Nanobody swaps against a CopG-family protein, round by round

The target is a ribbon-helix-helix protein of the CopG family from an unclassified Candidatus Bathyarchaeota archaeon (possibly one domain of it): MQKTAERLVVPVRFSRSEIEKIDKTVERLGLKSRSELIREATEKYIQEAGSLKVIEIRDNVSLQEAKAEILAYLRHHKEAETFDIANDLRLDLDLTVRALKELWEEGKVS

Starting nanobody, the first template, numbered straight along the chain: QVQLVESGGGSVQAGGSLRLSCAASGSASRFKYKAWFRQAPGKGREGVAVIGSGTVYADAVKGRFTISQDNAKNTLYLQMNSLKPEDTAMYYCAATIYVGLSWRALNPRLWFYWGQGTQVTVSS

Modelled complex:
């Protein structure tokens, strides 16, 4: 059963700096839009007893440390995708891609 | 070393067809995912089609473009039918290993290697 008036517009205002953080998060998580991020975050908050999971990216991880963590991760996650690797390890996406590329060039991943 | 070289670009009238090719050399057979991307002047690079164990297409080209590959020749193809002026762009071949077959794969930041591009121009 589908109700014809289920999707309503709820206007909200964000500061410019908040929008910048939202946009970076949308790209990091591979989401389609700002609205998708907001909806998913709201649903998670409601479902998890008022706790919203925030993806905290570790700022001080070197390329060599990222490569080592990614290798260890891949020993136990055969079906891994780049977004999942970055999210599970809380690594910057560009750093994750760069580390994976270097590992591939070194013959350490396939 | 990996090299990706596109060919088959050119000028056609709207409604026409083109077939792009991307010749891969070096370790190209090791890539699980290959794709076509495009970039119109003044715009960002956008995903067109991805191939791996299956295919993903951008909505704008679905039903008109077909991605395929010939693994024996290490060649990736893009058959472009019913071309429109908005398809005018530089088309790039790309390769990577860890993107999956979802709309996320159309994100250019995830791709390891890129070709130099081939120009497609569609006039009305």

Every structure and every effect on binding described here comes from a structure prediction model; none of it was measured in a laboratory.

1. The first swap is R104→G, in CDR3, the nanobody's third binding loop. In the template, R104 lies against the target's F83. With glycine there, predicted affinity falls, and the template stays as it is. G104 has no steady contact with the target. The likely reason is simple: glycine has no side chain, so nothing is left to cover F83.

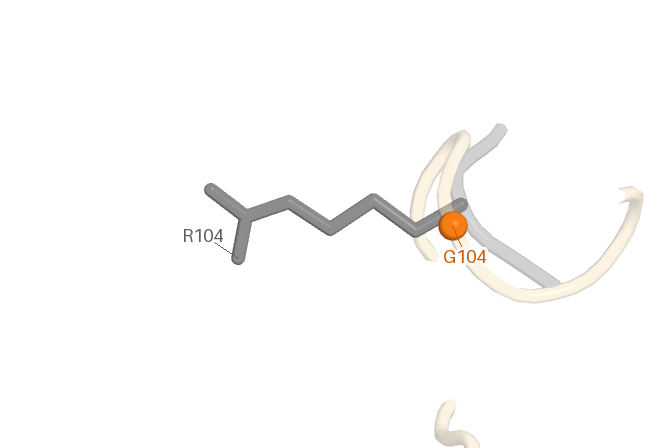
Close-up of R104→G with the old binder laid onto the new pose, old residue gray and new one orange; target residues are blue in these views, but none is close enough to be drawn here. Each close-up shows one of several predicted models, with close polar atoms joined by dashes; some don't hold up in repeat predictions, and the text doesn't count them.

2. This round pairs R109→W with Y113→D, both in CDR3. R109 rests on the target's L93 and forms a salt bridge with D94. Y113 covers K101, W104 and E105, and also hydrogen-bonds to E105. The modelled interface deteriorates badly, so neither swap is kept. The model settles on no reliable arrangement, so new contacts can't be read. Plausibly, tryptophan gives up the charge that pairs with D94 while aspartate puts a negative charge near E105, but the round can't divide the blame.

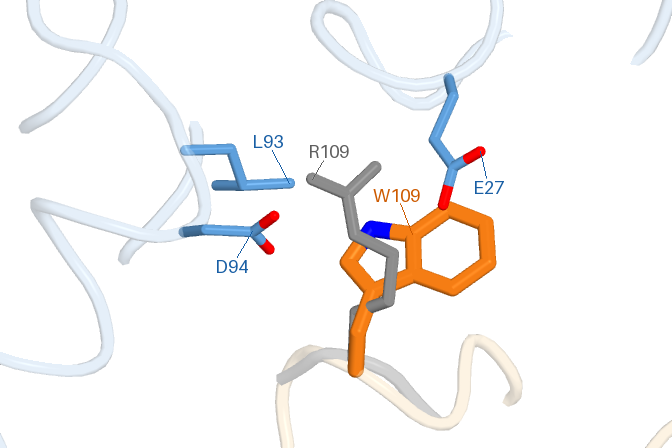
Close-up of R109→W, the variant laid onto the template's pose, with target residues E27, L93 and D94.

3. Next come R30→L in CDR1 and V99→H in CDR3. R30 lies against the target's W104, while V99 only grazes E81. Predicted affinity is lower with the pair, and the template is unchanged. Again the predicted pose is too uncertain to say what L30 or H99 touches. Leucine loses arginine's charge and histidine is bulkier and more polar than valine; either could matter, and nothing here separates them.

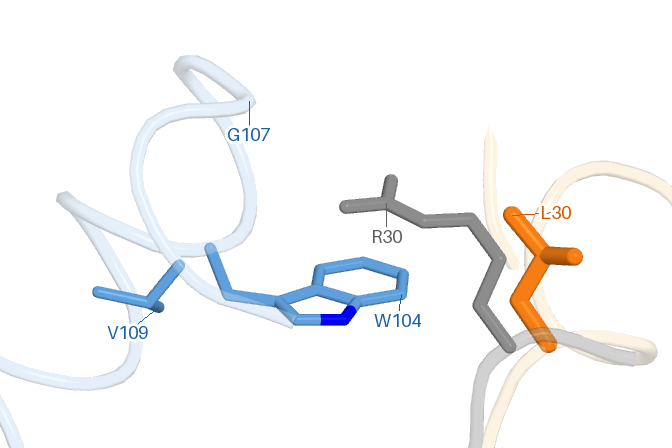
Close-up of R30→L, the variant laid onto the template's pose, with target residues W104, G107 and V109.

4. S27→A is a small swap in CDR1, where S27 sits at the margin of the interface, just within reach of the target's W104. Predicted affinity stays about where it was, and the template carries on without the swap. A27 keeps the same marginal contact. Serine and alanine are similar in size, and the lost hydroxyl had no recorded hydrogen bond to the target, which probably explains the indifference.

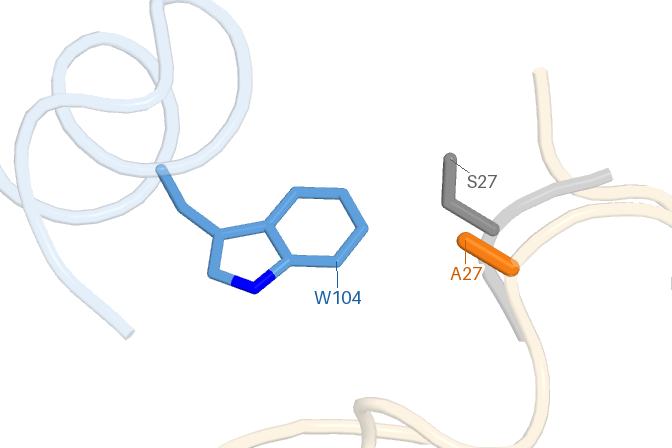
Close-up of S27→A beside the target's W104.

5. N107→S shortens a polar side chain in CDR3. N107 has only a glancing contact with the target's F83. The modelled interface neither improves nor deteriorates to speak of, and the template keeps N107. S107 has no steady contact, Y98 now also lies against E81, and F112 no longer reaches W104. Since the old contact was so slight, its loss probably costs little.

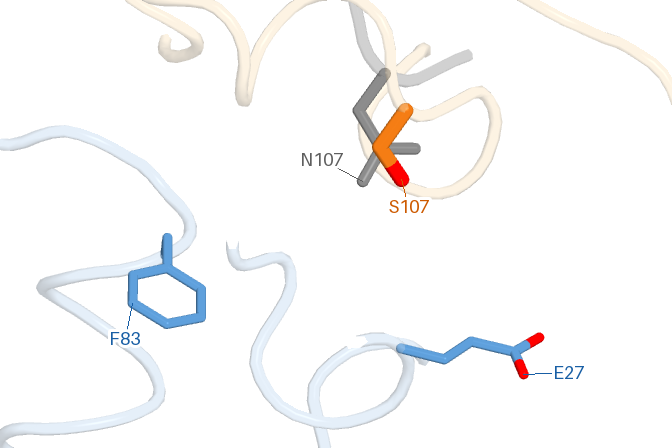
Close-up of N107→S with target residues E27 and F83.

6. R30→D returns to the CDR1 arginine that lies against W104, this time alone and with the charge reversed. Predicted affinity is essentially unchanged, and R30 stays in the template. D30 merely brushes W104. R30 has no salt bridge to the target in the model, so its positive charge is probably not doing essential work.

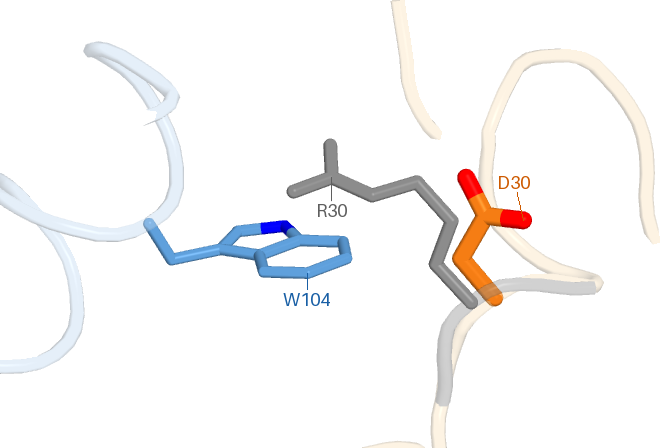
Close-up of R30→D, the old binder laid onto the new pose, with the target's W104.

7. Two CDR3 swaps arrive together: V99→N and N107→I. Both old residues are peripheral, V99 near the target's E81 and N107 near F83. Predicted affinity decreases, and the template is retained. There is no trustworthy pose from which to read contacts for N99 or I107. One swap makes a greasy position polar and the other does the opposite; the contacts don't show which one hurts.

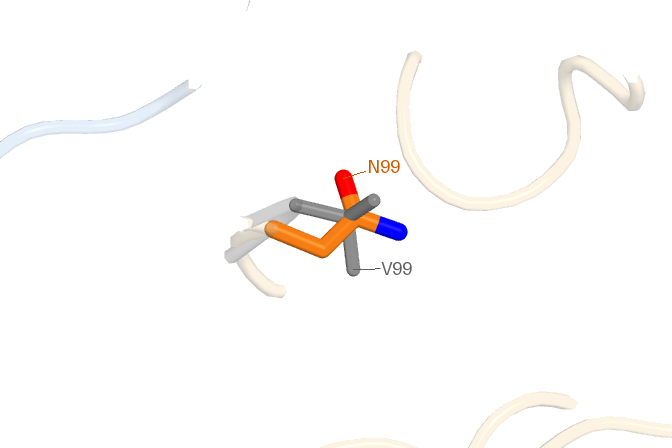
Close-up of V99→N, the variant laid onto the template's pose, with no target residue close enough to be drawn.

8. N107→F puts a large aromatic ring where N107 skims the target's F83. One might hope for ring-on-ring contact. Predicted affinity comes out about level, so the template remains. F107 finds no steady contact with the target, though Y98 gains one with E81. Size and greasiness seem to bring no benefit here, probably because the ring doesn't settle against F83.

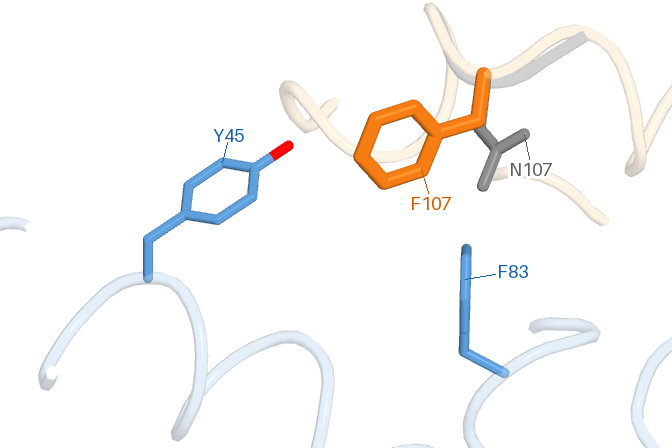
Close-up of N107→F, the old binder laid onto the new pose, with target residues Y45 and F83.

9. R30→Y in CDR1 is combined with R109→N in CDR3. R30 lies against W104; R109 rests on L93 and pairs with the acidic D94. The modelled interface deteriorates, and both arginines remain in the template. The new pose is not dependable enough to assign contacts. Asparagine is neutral, so it cannot keep the salt bridge to D94. That is a reasonable suspect, but R30→Y changes at the same time.

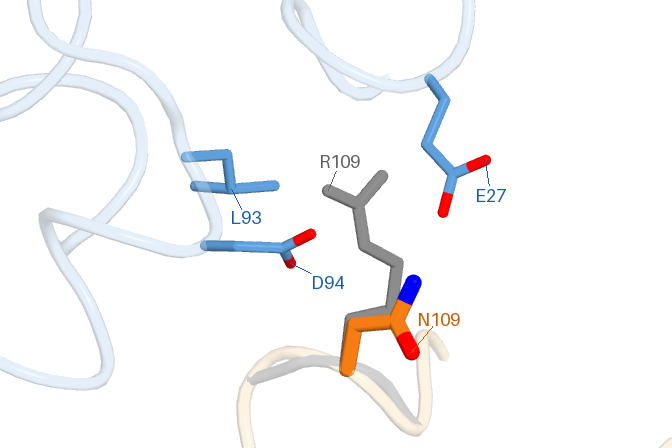
Close-up of R109→N, the variant laid onto the template's pose, with target residues E27, L93 and D94.

10. L110→P changes a CDR3 residue that sits on the target's T82, F83 and L93. Proline is smaller and stiffens the backbone. Predicted affinity rises, and P110 enters the template. P110 still covers T82 and F83 but gives up L93. Elsewhere, R104 gains a salt bridge with E81 and N107 settles on F83, while Y113 keeps its hydrogen bond to E105 but loses its packing there. Perhaps the stiffer loop favors these neighboring contacts.

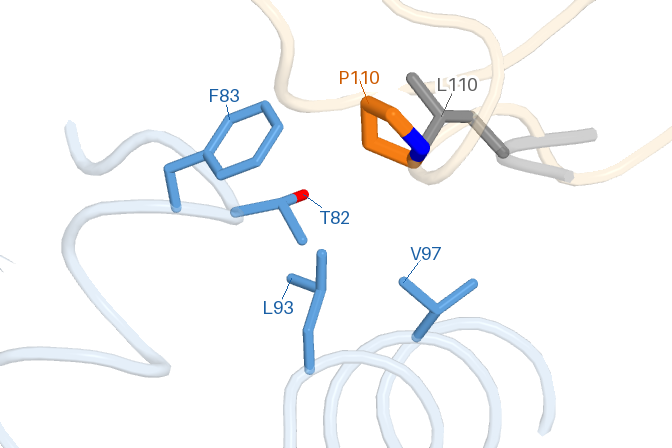
Close-up of L110→P with target residues T82, F83, L93 and V97.

11. F112→W enlarges an aromatic side chain in CDR3. F112 covers V97, L100, K101 and W104, and its backbone hydrogen-bonds to K101. Predicted affinity is higher with tryptophan, so W112 joins P110 in the template. W112 keeps L100, K101 and W104 but loses V97 and the backbone hydrogen bond. The larger aromatic surface may make up for those losses, though the contact list alone doesn't show a gain.

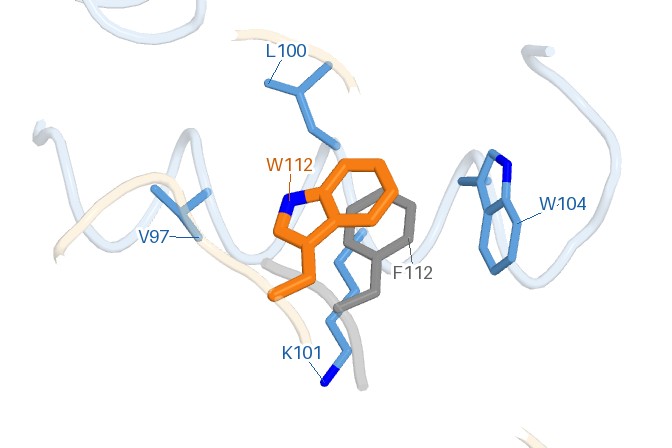
Close-up of F112→W with target residues V97, L100, K101 and W104.

12. R109→K exchanges one positively charged side chain for another, at the CDR3 position that rests on L93 and pairs with D94. Predicted affinity barely moves, and the template keeps arginine for now. K109 makes the same contact with L93 and the same salt bridge with D94. Preserved charge is the likely reason the two are interchangeable.

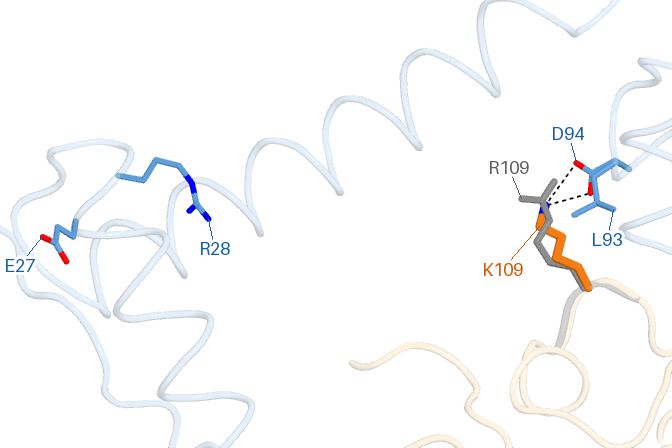
Close-up of R109→K with target residues E27, R28, L93 and D94.

13. P108→E, also in CDR3, replaces a rigid, neutral residue with a flexible, negatively charged one. P108 has no steady contact with the target. Predicted affinity falls steeply, and P108 stays. The model offers no firm position for E108, so contacts don't explain the drop. Proline may help hold the loop in shape, and a negative charge may sit poorly near the target's acidic residues; both remain guesses.

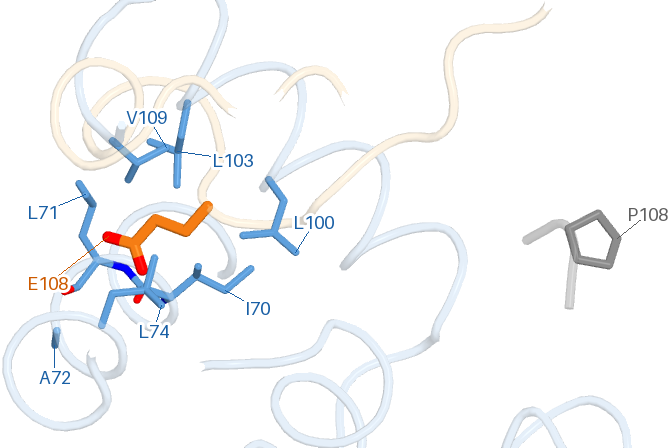
Close-up of P108→E, the variant laid onto the template's pose, with target residues I70, L71, A72, L74, L100, L103 and V109.

14. R109→Y comes with W112→F, which restores the starting phenylalanine. R109 holds L93 and D94; W112 covers L100, K101 and W104. The pair makes the modelled interface much worse, and the template stands. Y109 touches E27, L93 and D94 but has no salt bridge. F112 regains V97 and its backbone hydrogen bond to K101, while I97 reaches S110 and G100's backbone hydrogen-bonds to E81. Those additions evidently don't compensate. Loss of positive charge beside D94 is a likely contributor, but the swaps aren't separated.

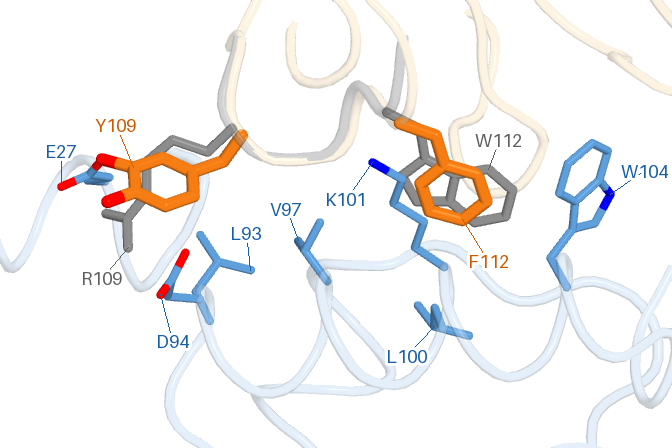
Close-up of R109→Y and W112→F with target residues E27, L93, D94, V97, L100, K101 and W104.

15. F31→L in CDR1 is joined by R109→K in CDR3. F31 lies against W104, and R109 makes its usual contacts with L93 and D94. Predicted affinity increases, and both swaps enter the template. L31 still covers W104, and K109 keeps the L93 contact and the salt bridge. R109→K alone made little difference on this same template, so the gain points to L31 or to the combination. The contacts themselves don't explain it; a smaller, flexible side chain may simply fit better against W104.

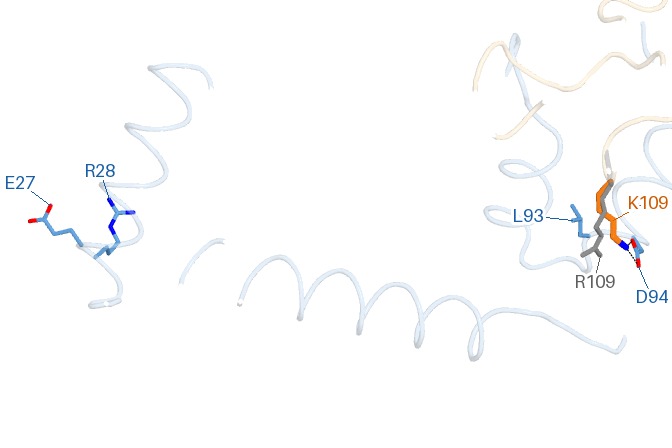
Close-up of R109→K with target residues E27, R28, L93 and D94.

16. S29→G in CDR1 and V56→I in CDR2 both fall at positions with no steady contact to the target. Predicted affinity is much the same, and neither swap is carried forward. G29 and I56 don't touch the target steadily either. With both changes small and away from the contact surface, that is unsurprising.

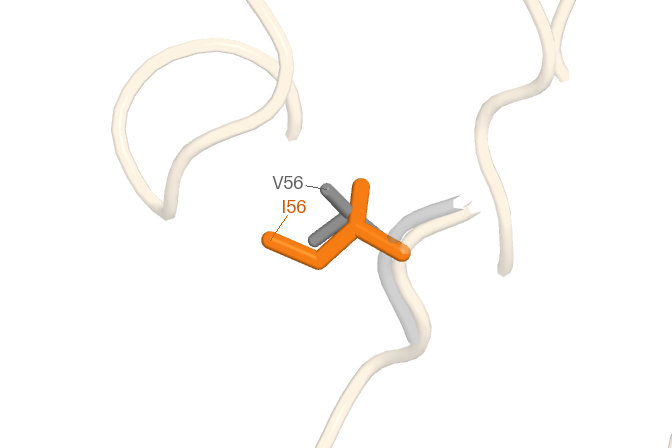
Close-up of V56→I, with no target residue close enough to be drawn.

17. Y33→S removes an aromatic ring from CDR1. Y33 makes no steady contact with the target. Even so, predicted affinity drops, and Y33 is kept. S33 doesn't touch the target, and G100 even gains a backbone hydrogen bond to E81. The interface contacts therefore don't explain the loss; the ring may support the nanobody's own loops from within.

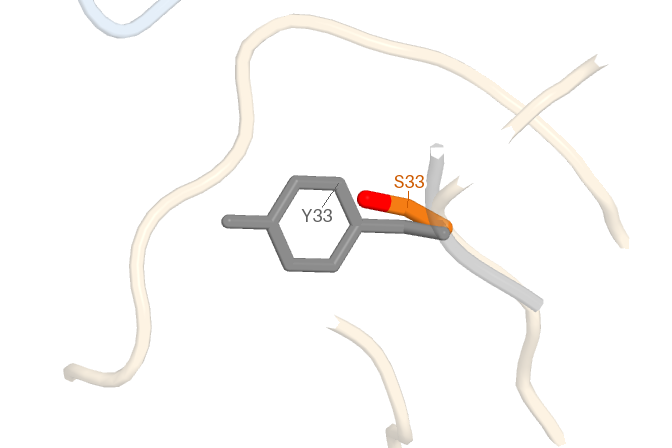
Close-up of Y33→S, with no target residue close enough to be drawn.

18. Y98→L tests a central CDR3 tyrosine. Its ring covers the target's L74, L100 and V109, while its backbone hydrogen-bonds to T82. Predicted affinity is far lower with leucine, and Y98 stays. L98 keeps the backbone hydrogen bonds and L100, but loses L74 and V109. The backbone links evidently aren't enough; leucine is probably too small to cover the same greasy patch.

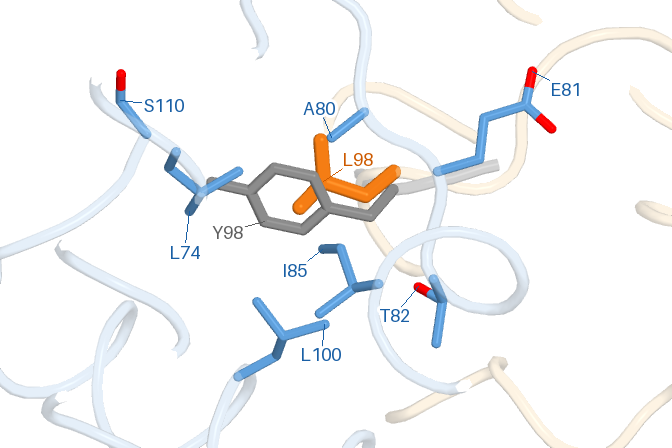
Close-up of Y98→L with target residues L74, A80, E81, T82, I85, L100 and S110.

19. Y113→A trims another CDR3 tyrosine, one that lies on K101 and W104 and hydrogen-bonds to E105. The modelled interface deteriorates severely, and Y113 remains. A113 has no steady contact with the target. Alanine has neither the ring nor the hydroxyl, so losing both the packing and the hydrogen bond is the likely cause.

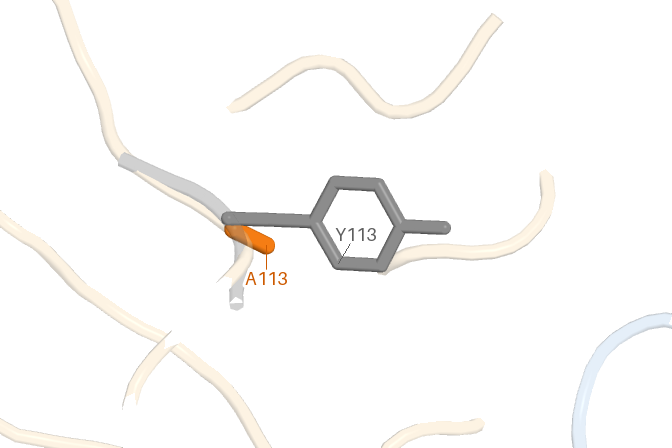
Close-up of Y113→A, the old binder laid onto the new pose, with no target residue close enough to be drawn.

The last template is the overall best, with predicted affinity far higher than the start's. It carries F31→L, R109→K, L110→P and F112→W: QVQLVESGGGSVQAGGSLRLSCAASGSASRLKYKAWFRQAPGKGREGVAVIGSGTVYADAVKGRFTISQDNAKNTLYLQMNSLKPEDTAMYYCAATIYVGLSWRALNPKPWWYWGQGTQVTVSS

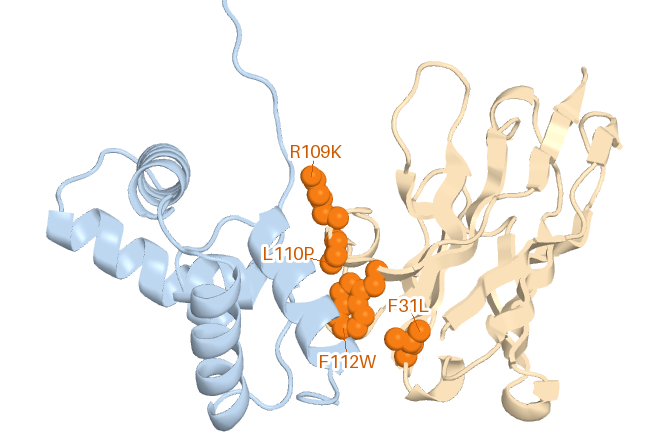
The whole final complex, target pale blue and binder pale orange, with the side chains that differ from the start shown as orange spheres.

What does this target want from a binder? The predictions favor a CDR3 that covers the greasy helix surface around L74, L93, L100 and W104 while answering the acids beside it. Position 98 wants tyrosine; leucine keeps the backbone bonds but loses ground. Position 113 also wants its tyrosine, for K101, W104 and E105. At 112 a large aromatic suits, with tryptophan favored over phenylalanine.

Position 109 wants a positive charge facing D94: lysine and arginine look equivalent, while the tryptophan, asparagine and tyrosine variants all do worse, though each came with another swap. R104 is worth keeping for F83 and, in the final model, salt bridges with E81 and D84. Proline is favored at 110, and P108 is best left alone, at least against glutamate.

In CDR1, leucine at 31 looks promising against W104, but was never tried alone. Position 30 tolerates aspartate, so its charge seems optional. Serine or phenylalanine at 107 changes little. Finally, avoid judging a residue by target contact alone: Y33 and P108 touch nothing steadily, yet replacing either lowers predicted affinity.